# A minibinder against an Actinomycetes chorismate mutase

The target was an intracellular chorismate mutase from Actinomycetes.

Target sequence: MTPQPPHHENKESEMSVDTEAVPDIDDLRKEIDELDAAILAAVQRRTEVSRLIGKARMASGGTRLVHSREMKVIERYSALGPEGKDLAMLLLRLGRGRLGH

Starting binder sequence: SMKEAKAEAKRALEELEDVVNKNKVSQEIRDFVQGYKNLYESFLRMPTILEQTIKDLIEYVRELRADALEEIAAQ

Predicted starting complex, target first:
């Protein structure tokens, strides 16, 4: 029995202490890091797309806001619970081109 | 403060309602007014609502009021 904690960073499953059916915290943290990167990229692209839509509307003489669209976004994010409405409003604020301004 | 923001949102909604109650506007505008009223009421029931969310609602309500006034002026 020769566990090598520092060297075991290569993810081999030779350590068996206290790991019945419970996912490895390091693997879960790696997945969280990947999810956070994907979320950030999606938010950045969403912000860019929203700003492009706003420009197109201004160029055609329309307003930058579509009230129906806003309400649909807020409703969609409400699936996350009440805090989803705050998240939706923050995403809409980012798309308007001002972060805390 | 949150209390001040909620009061300002209520006033913004009242000002919007005054415009649409005194003028003929499209059903679409009336539906949006009801949508923002419903949203405001849902925010009041959220104990952890961010103050910035209320402030953003105020801005949207005031934009709808401006849209309503433009529709009225175009008639």
């Amino acid at each position: 029995m020769t566990p090598q904690p520092p060297h075991h960073e290569n993810k081999e499953s030779e350590m068996s202490v206290d790991t019945e059916a419970v996912p490895d915290i390091d693997d879960l943290r790696k997945e969280i890091d990947e999810l956070d990167a994907a979320i950030l990229a999606a938010v950045q692209r969403r912000t860019e797309v929203s700003r492009l839509i706003g420009k197109a509307r201004m160029a055609s003489g329309g307003t930058r806001l579509v009230h129906s669209r806003e309400m649909k976004v807020i409703e969609r994010y409400s699936a996350l619970g009440p805090e989803g409405k705050d998240l939706a409003m923050l995403l809409l604020r980012l798309g308007r081109g001002r972060l805390g301004h | 403060s949150m209390k001040e923001a909620k009061a300002e949102a209520k006033r913004a909604l009242e000002e919007l309602e005054d415009v649409v109650n005194k003028n003929k506007v499209s059903q679409e505008i009336r539906d949006f007014v009801q949508g923002y009223k419903n949203l405001y009421e849902s925010f009041l029931r959220m104990p952890t609502i961010l103050e910035q969310t209320i402030k953003d609602l105020i801005e949207y309500v005031r934009e709808l009021r401006a849209d309503a006034l433009e529709e009225i002026a175009a008639q």

All structures and binding outcomes here were predicted by computation, and none was measured.

## Helix 3 and the neighbouring surface

Engineered into the starting binder in round 1, D56L/E63Q loosened predicted binding. The binder's D56 and E63 had formed salt bridges with the target's R93 and R96. L56 instead packed against target M89, L92 and R93, while Q63 rested on target H67. Binder E59 took up a bridge to R93, but the new contacts apparently did not repay the loss of acidic partners for these arginines.

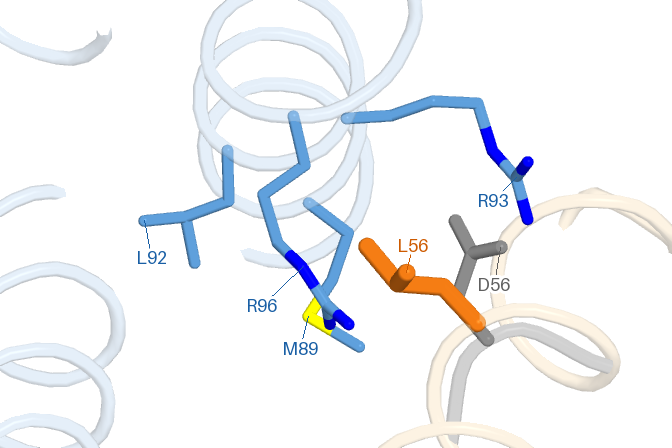
D56L is shown with target M89, L92, R93 and R96, the old side chain in gray, the new in orange and the target's residues in blue. In every panel, a dashed line is a polar contact in that particular model; the description keeps to bonds found in a majority of the models.

In round 2, grafting L39T/E63T/D67N onto the running best, still the starting design, greatly weakened its predicted grip. No reliable pose emerged. Originally, binder L39 had packed on target I74, E63 had paired with target R96, and D67 had hydrogen-bonded to target H67. Hydrophobic bulk and negative charge were removed together, so their costs could not be separated.

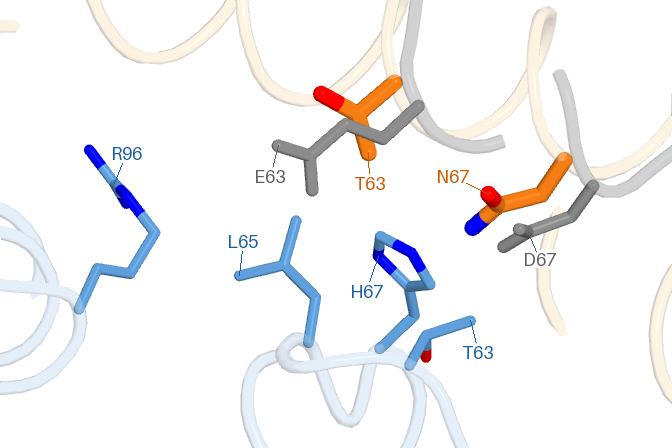
E63T and D67N are shown with target T63, L65, H67 and R96.

Round 3 brought M46W/Y60H/D67Y, a large predicted regression. Binder M46 had lain against target P82 and K85, Y60 against target E70, M89 and R96, and D67 beside target H67. Larger rings at 46 and 67 might have crowded the interface, but the complex was too uncertain to show this.

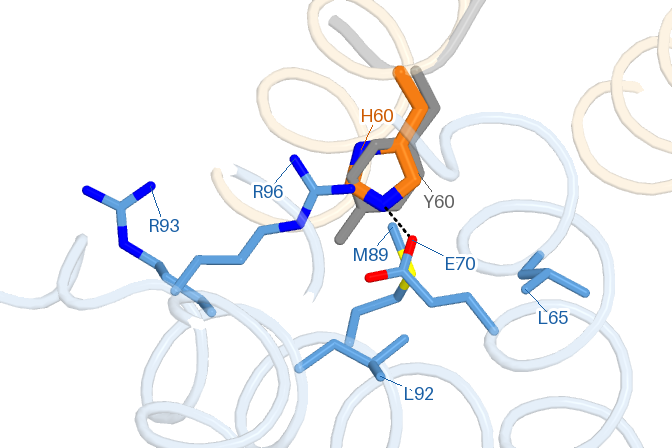
Y60H is shown with target E70, M89, L92, R93 and R96.

In round 4, Y36K/Q52E/E59M sharply loosened predicted binding and left no dependable pose. Binder Y36 had hydrogen-bonded to target H67 and packed against H67 and M71, a double role that flexible, charged lysine would struggle to fill. That was a plausible cause, though Q52, which had touched target R93, and E59, which had no steady partner, also changed.

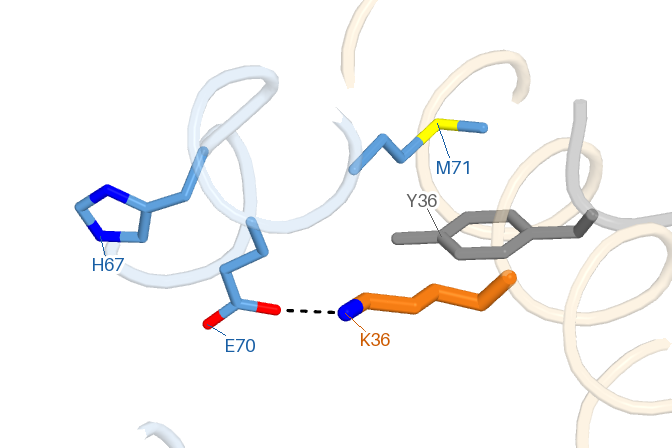
Y36K is shown with target H67, E70 and M71.

## The loop and its flanking helices

Grafting L50S/D56L/Y60R onto the running best in round 5 weakened its modelled grip. Binder L50 had packed on target D86 and bonded to it through the backbone, whereas S50 only grazed it. L56 traded the bridge to target R93 for packing on M89 and L90. R60 paired with target E70 but lay near the like-charged R96. The whole binder also shifted, and its Y36 lost the hydrogen bond to target H67, so no single substitution could be blamed.

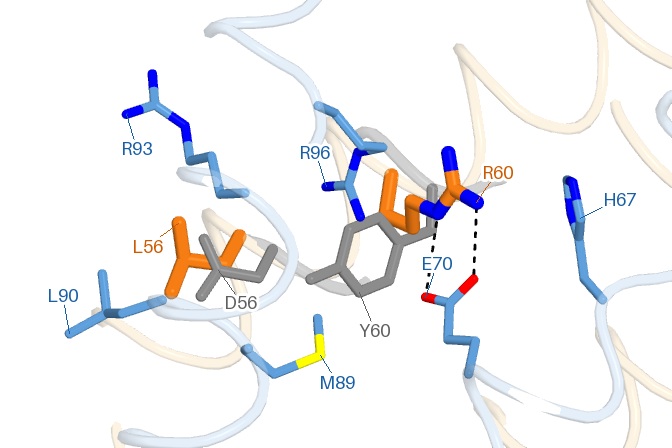
Y60R and D56L are shown with target E70, M89, L90, R93 and R96, the old binder laid onto the new pose.

Round 6, T48A/L57V, was a predicted step back. Alanine lacked the hydroxyl with which binder T48 had bonded to target E83, and the backbone bond from binder L50 to target D86 also disappeared. Position 57 only brushed target M89 as either leucine or valine, so the more visible cost lay in the loop's polar contacts.

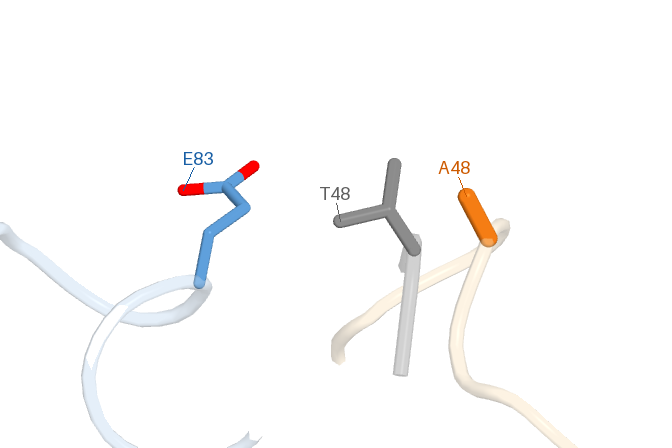
T48A is shown with target E83.

Introduced in round 7, F32K/D56L greatly reduced predicted binding. Binder F32 had covered target H67, S68 and M71, and D56 had bridged to target R93. No trustworthy pose remained. Placing a charge on a packing surface while removing one from a salt bridge may have disturbed both sites.

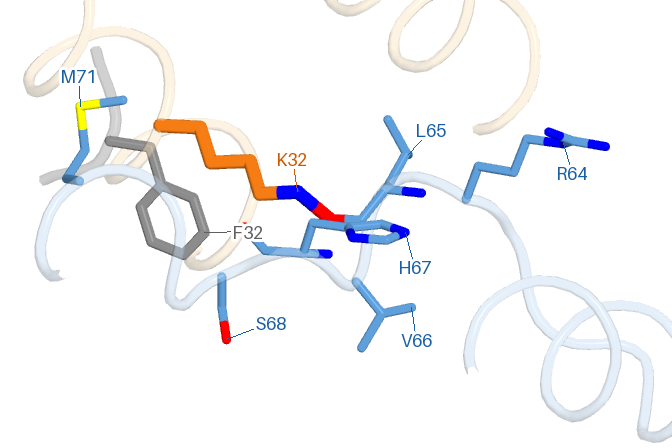
F32K is shown with target R64, H67, S68 and M71.

In round 8, adding F32L/L50S improved the predicted grip. Binder L32 kept the contact with target H67, though it covered less than phenylalanine had, and S50 scarcely reached target D86. Nearby, binder E28 gained packing on target R64 and a hydrogen bond to S68. The smaller side chains may have let the binder settle differently, but their own contacts did not explain the gain. Both substitutions were carried forward in the new running best.

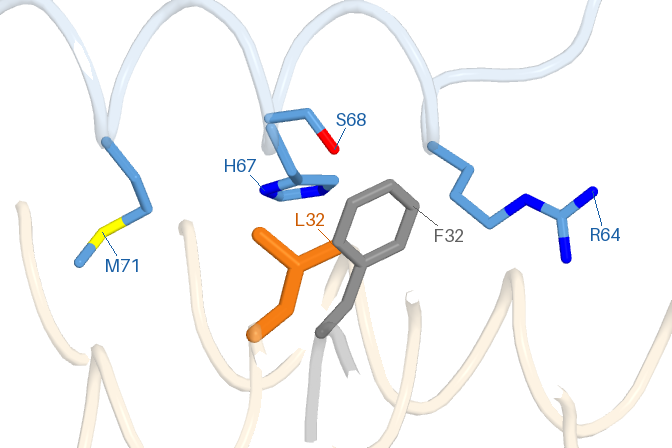
F32L is shown with target R64, H67, S68 and M71.

Round 9 introduced M46V/D56Y, and predicted binding fell far below the running best. Binder V46 kept methionine's contact with target P82 but lost that with E83. Y56 packed on target M89 and R93 without aspartate's salt bridge, and binder S42 lost its hydrogen bond to target K85. As with leucine, added bulk at 56 seemed a poor exchange for negative charge.

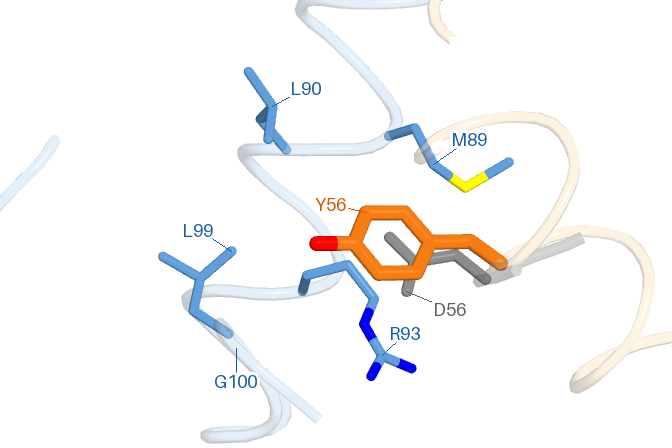
D56Y is shown with target M89, L90 and R93.

Engineered into the running best in round 10, K10D/M46D/Y60R tightened predicted binding. Binder position 10 had no steady target contact before or after, and D46 kept only the contact with target P82. R60 preserved tyrosine's packing on target M89 and R96 and added a salt bridge to E70, despite the positive R96 nearby. Binder S50 now bonded to target D86 through both backbone and side chain.

Arginine's long stem and charged tip appeared to suit this mixed surface. Y60R had also been part of the setback in round 5, however, when D56 was replaced, so its value may have depended on its neighbours. All three substitutions joined the running best.

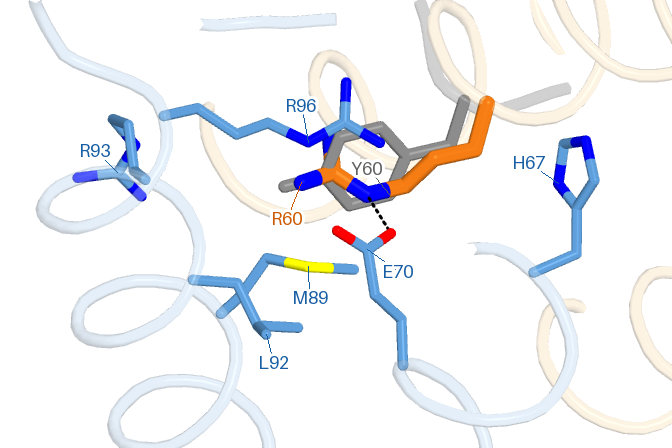
Y60R is shown with target E70, M89, R93 and R96.

## The surface around target R64

In round 11, grafting on E28I/L39A loosened the predicted grip. Binder I28 packed on target R64 as glutamate had, but offered no complementary charge. A39 was too short to keep leucine's contact with target I74, and binder F43 lost its packing on target M89. Thinner hydrophobic packing along helix 2 probably contributed.

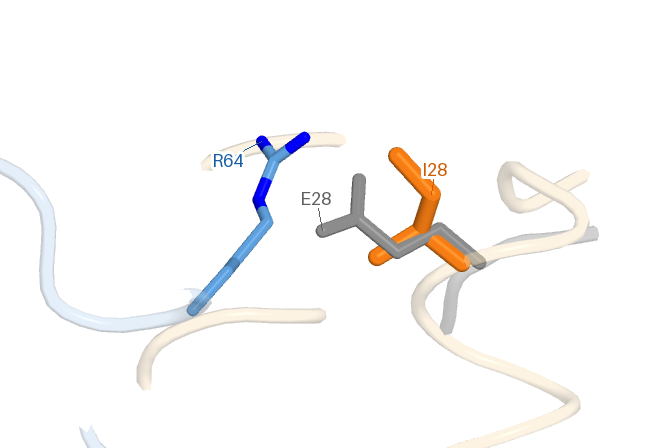
E28I is shown with target R64.

Round 12, I29Q/R60Y/E71Q, was a steep predicted regression. Binder I29 and E71 had both packed on target R64, with E71 also forming a salt bridge, and neither glutamine held a steady contact. The restored Y60 hydrogen-bonded to target E70 and R96 but gave up the salt bridge to E70. Its ample contacts apparently could not offset the lost charge pairs and the release of R64.

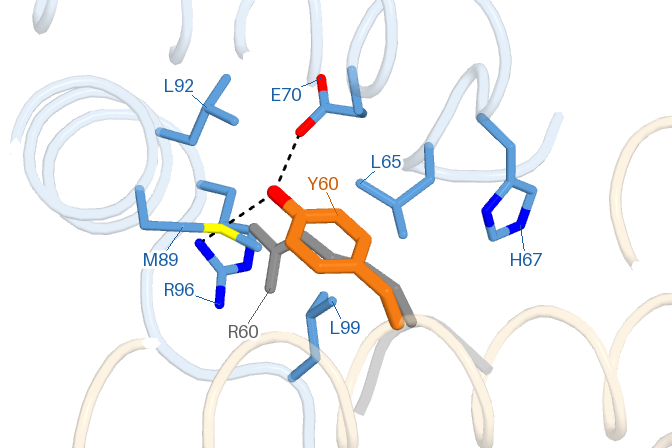
R60Y is shown with target L65, E70, M89 and R96.

## The surface around target K85 and R96

In round 13, F43S/S50Y/T53V greatly loosened predicted binding. Binder S43 lost phenylalanine's packing on target K85 and M89. Y50 lay against target L90 instead of bonding to D86. V53, similar in shape to threonine but without its hydroxyl, kept the packing on target M89 and also lost the bond to D86. That carboxylate was thus stripped of partners and had the binder's acidic D46 nearby, a likely penalty.

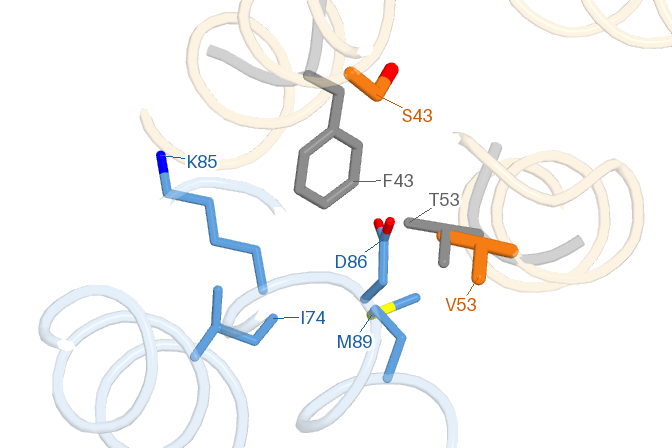
T53V and F43S are shown with target I74, K85, D86 and M89.

Grafting on E28I/Y36P/E63R in round 14 severely weakened the modelled grip, and the binder found no convincing pose. Its E28 had touched target R64, Y36 had engaged target H67 and M71, and E63 had paired with target R96. Proline removed the aromatic ring and could have distorted helix 2, while arginine put a positive charge where a negative one had met R96.

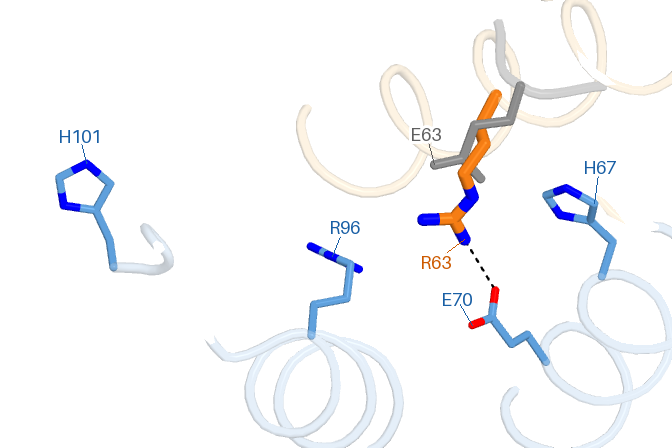
E63R is shown with target H67, E70, R96 and H101.

Round 15, I29D/F43Y/E63N, gave a large predicted decline. Binder D29 replaced packing on target R64 with a salt bridge, and Y43 kept the ring's contacts while adding a hydrogen bond to the backbone of target K85. However, N63 lost the bridge to target R96, and binder Y36 lost its bond to target H67. New polar contacts, which carry a cost in displaced water, apparently did not replace the established ones.

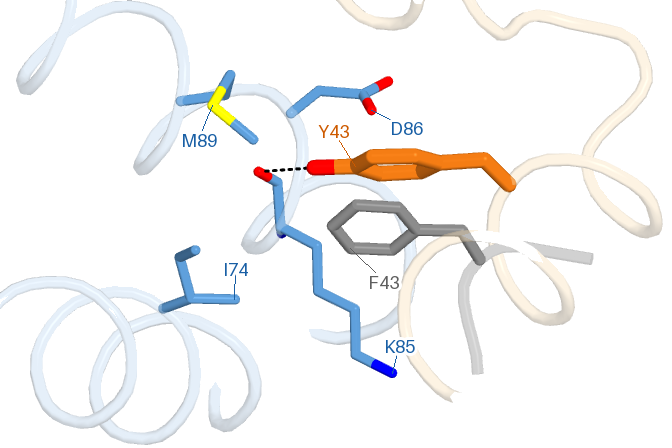
F43Y is shown with target I74, K85, D86 and M89.

Engineered into the running best in round 16, S42T/F43M sharply reduced predicted binding. Binder S42 had hydrogen-bonded to target K85 through backbone and side chain, and F43 had packed on K85 and M89. Their replacements made only glancing contact. Both substitutions looked conservative, which suggested that this patch needed a precise shape as well as suitable chemistry.

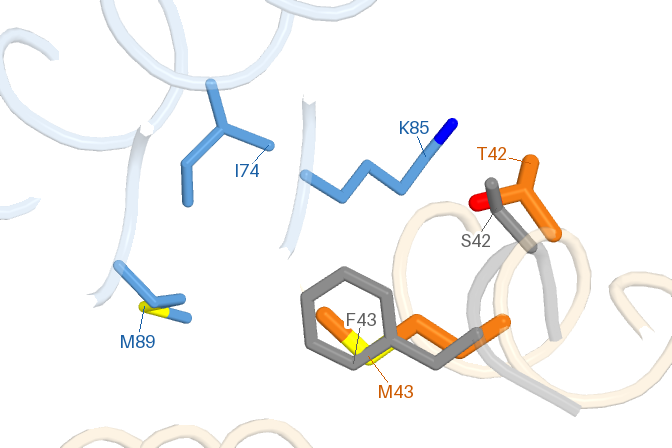
F43M and S42T are shown with target I74, K85 and M89.

In round 17, adding E28V/E63K weakened the predicted grip. Binder V28 still packed on target R64, but K63 lay against target H67 in place of glutamate's bridge to R96. Every variant that replaced E63 had fared worse, consistent with a preference for an acid there, although none had changed that position alone.

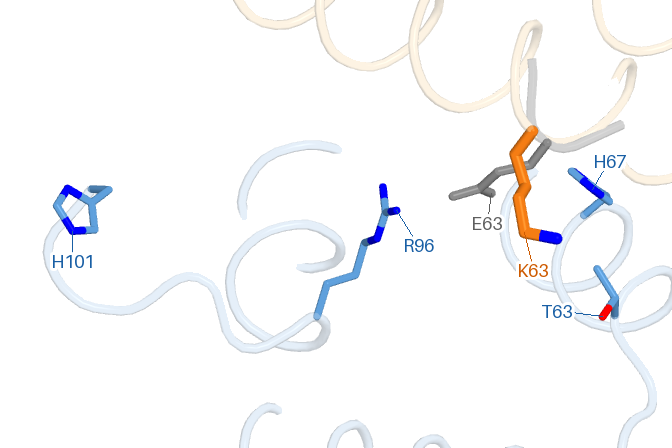
E63K is shown with target T63, H67, R96 and H101.

## What the target asks of a binder

The best design came from round 10 and carried K10D/F32L/M46D/L50S/Y60R. It was predicted to bind far better than the starting design, with a confidently modelled interface.

Final binder sequence: SMKEAKAEADRALEELEDVVNKNKVSQEIRDLVQGYKNLYESFLRDPTISEQTIKDLIERVRELRADALEEIAAQ

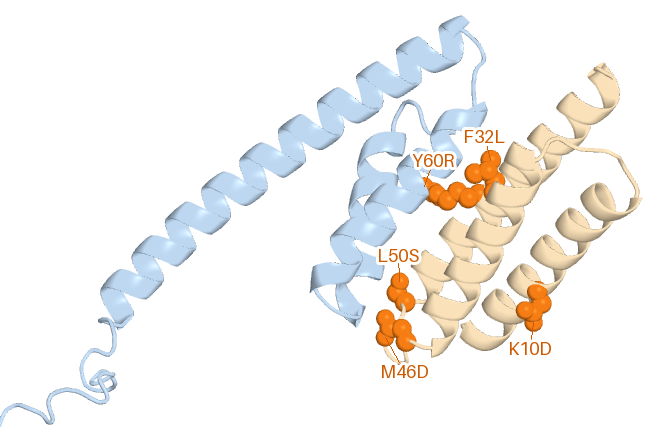
The final complex is shown with the target in pale blue, the binder in pale orange and the side chains that differ from the start as orange spheres.

Because substitutions always came in groups, the preferences at single positions remained inferences. On helix 2, the predictions favored hydrophobic packing: binder L32 and Y36 against target H67 and M71, L39 against I74, and F43 against K85 and M89. They also favored small hydroxyl-bearing residues, with binder S42 bonding to target K85, and S50 and T53 to target D86.

On helix 3, the predictions favored complementary charge: binder D56 facing target R93, E63 and E59 facing R96, and R60 reaching E70 while packing on M89. Binder D67 hydrogen-bonded to target T63 and H67, and binder E71 paired with target R64, which E28 and I29 also flanked.

The changes to avoid, by these predictions, were removing the acids at binder positions 56 and 63, placing lysine at 32 or 36 or proline at 36, shortening L39, and disturbing the S42 and F43 pair or the hydrogen bonds to target D86.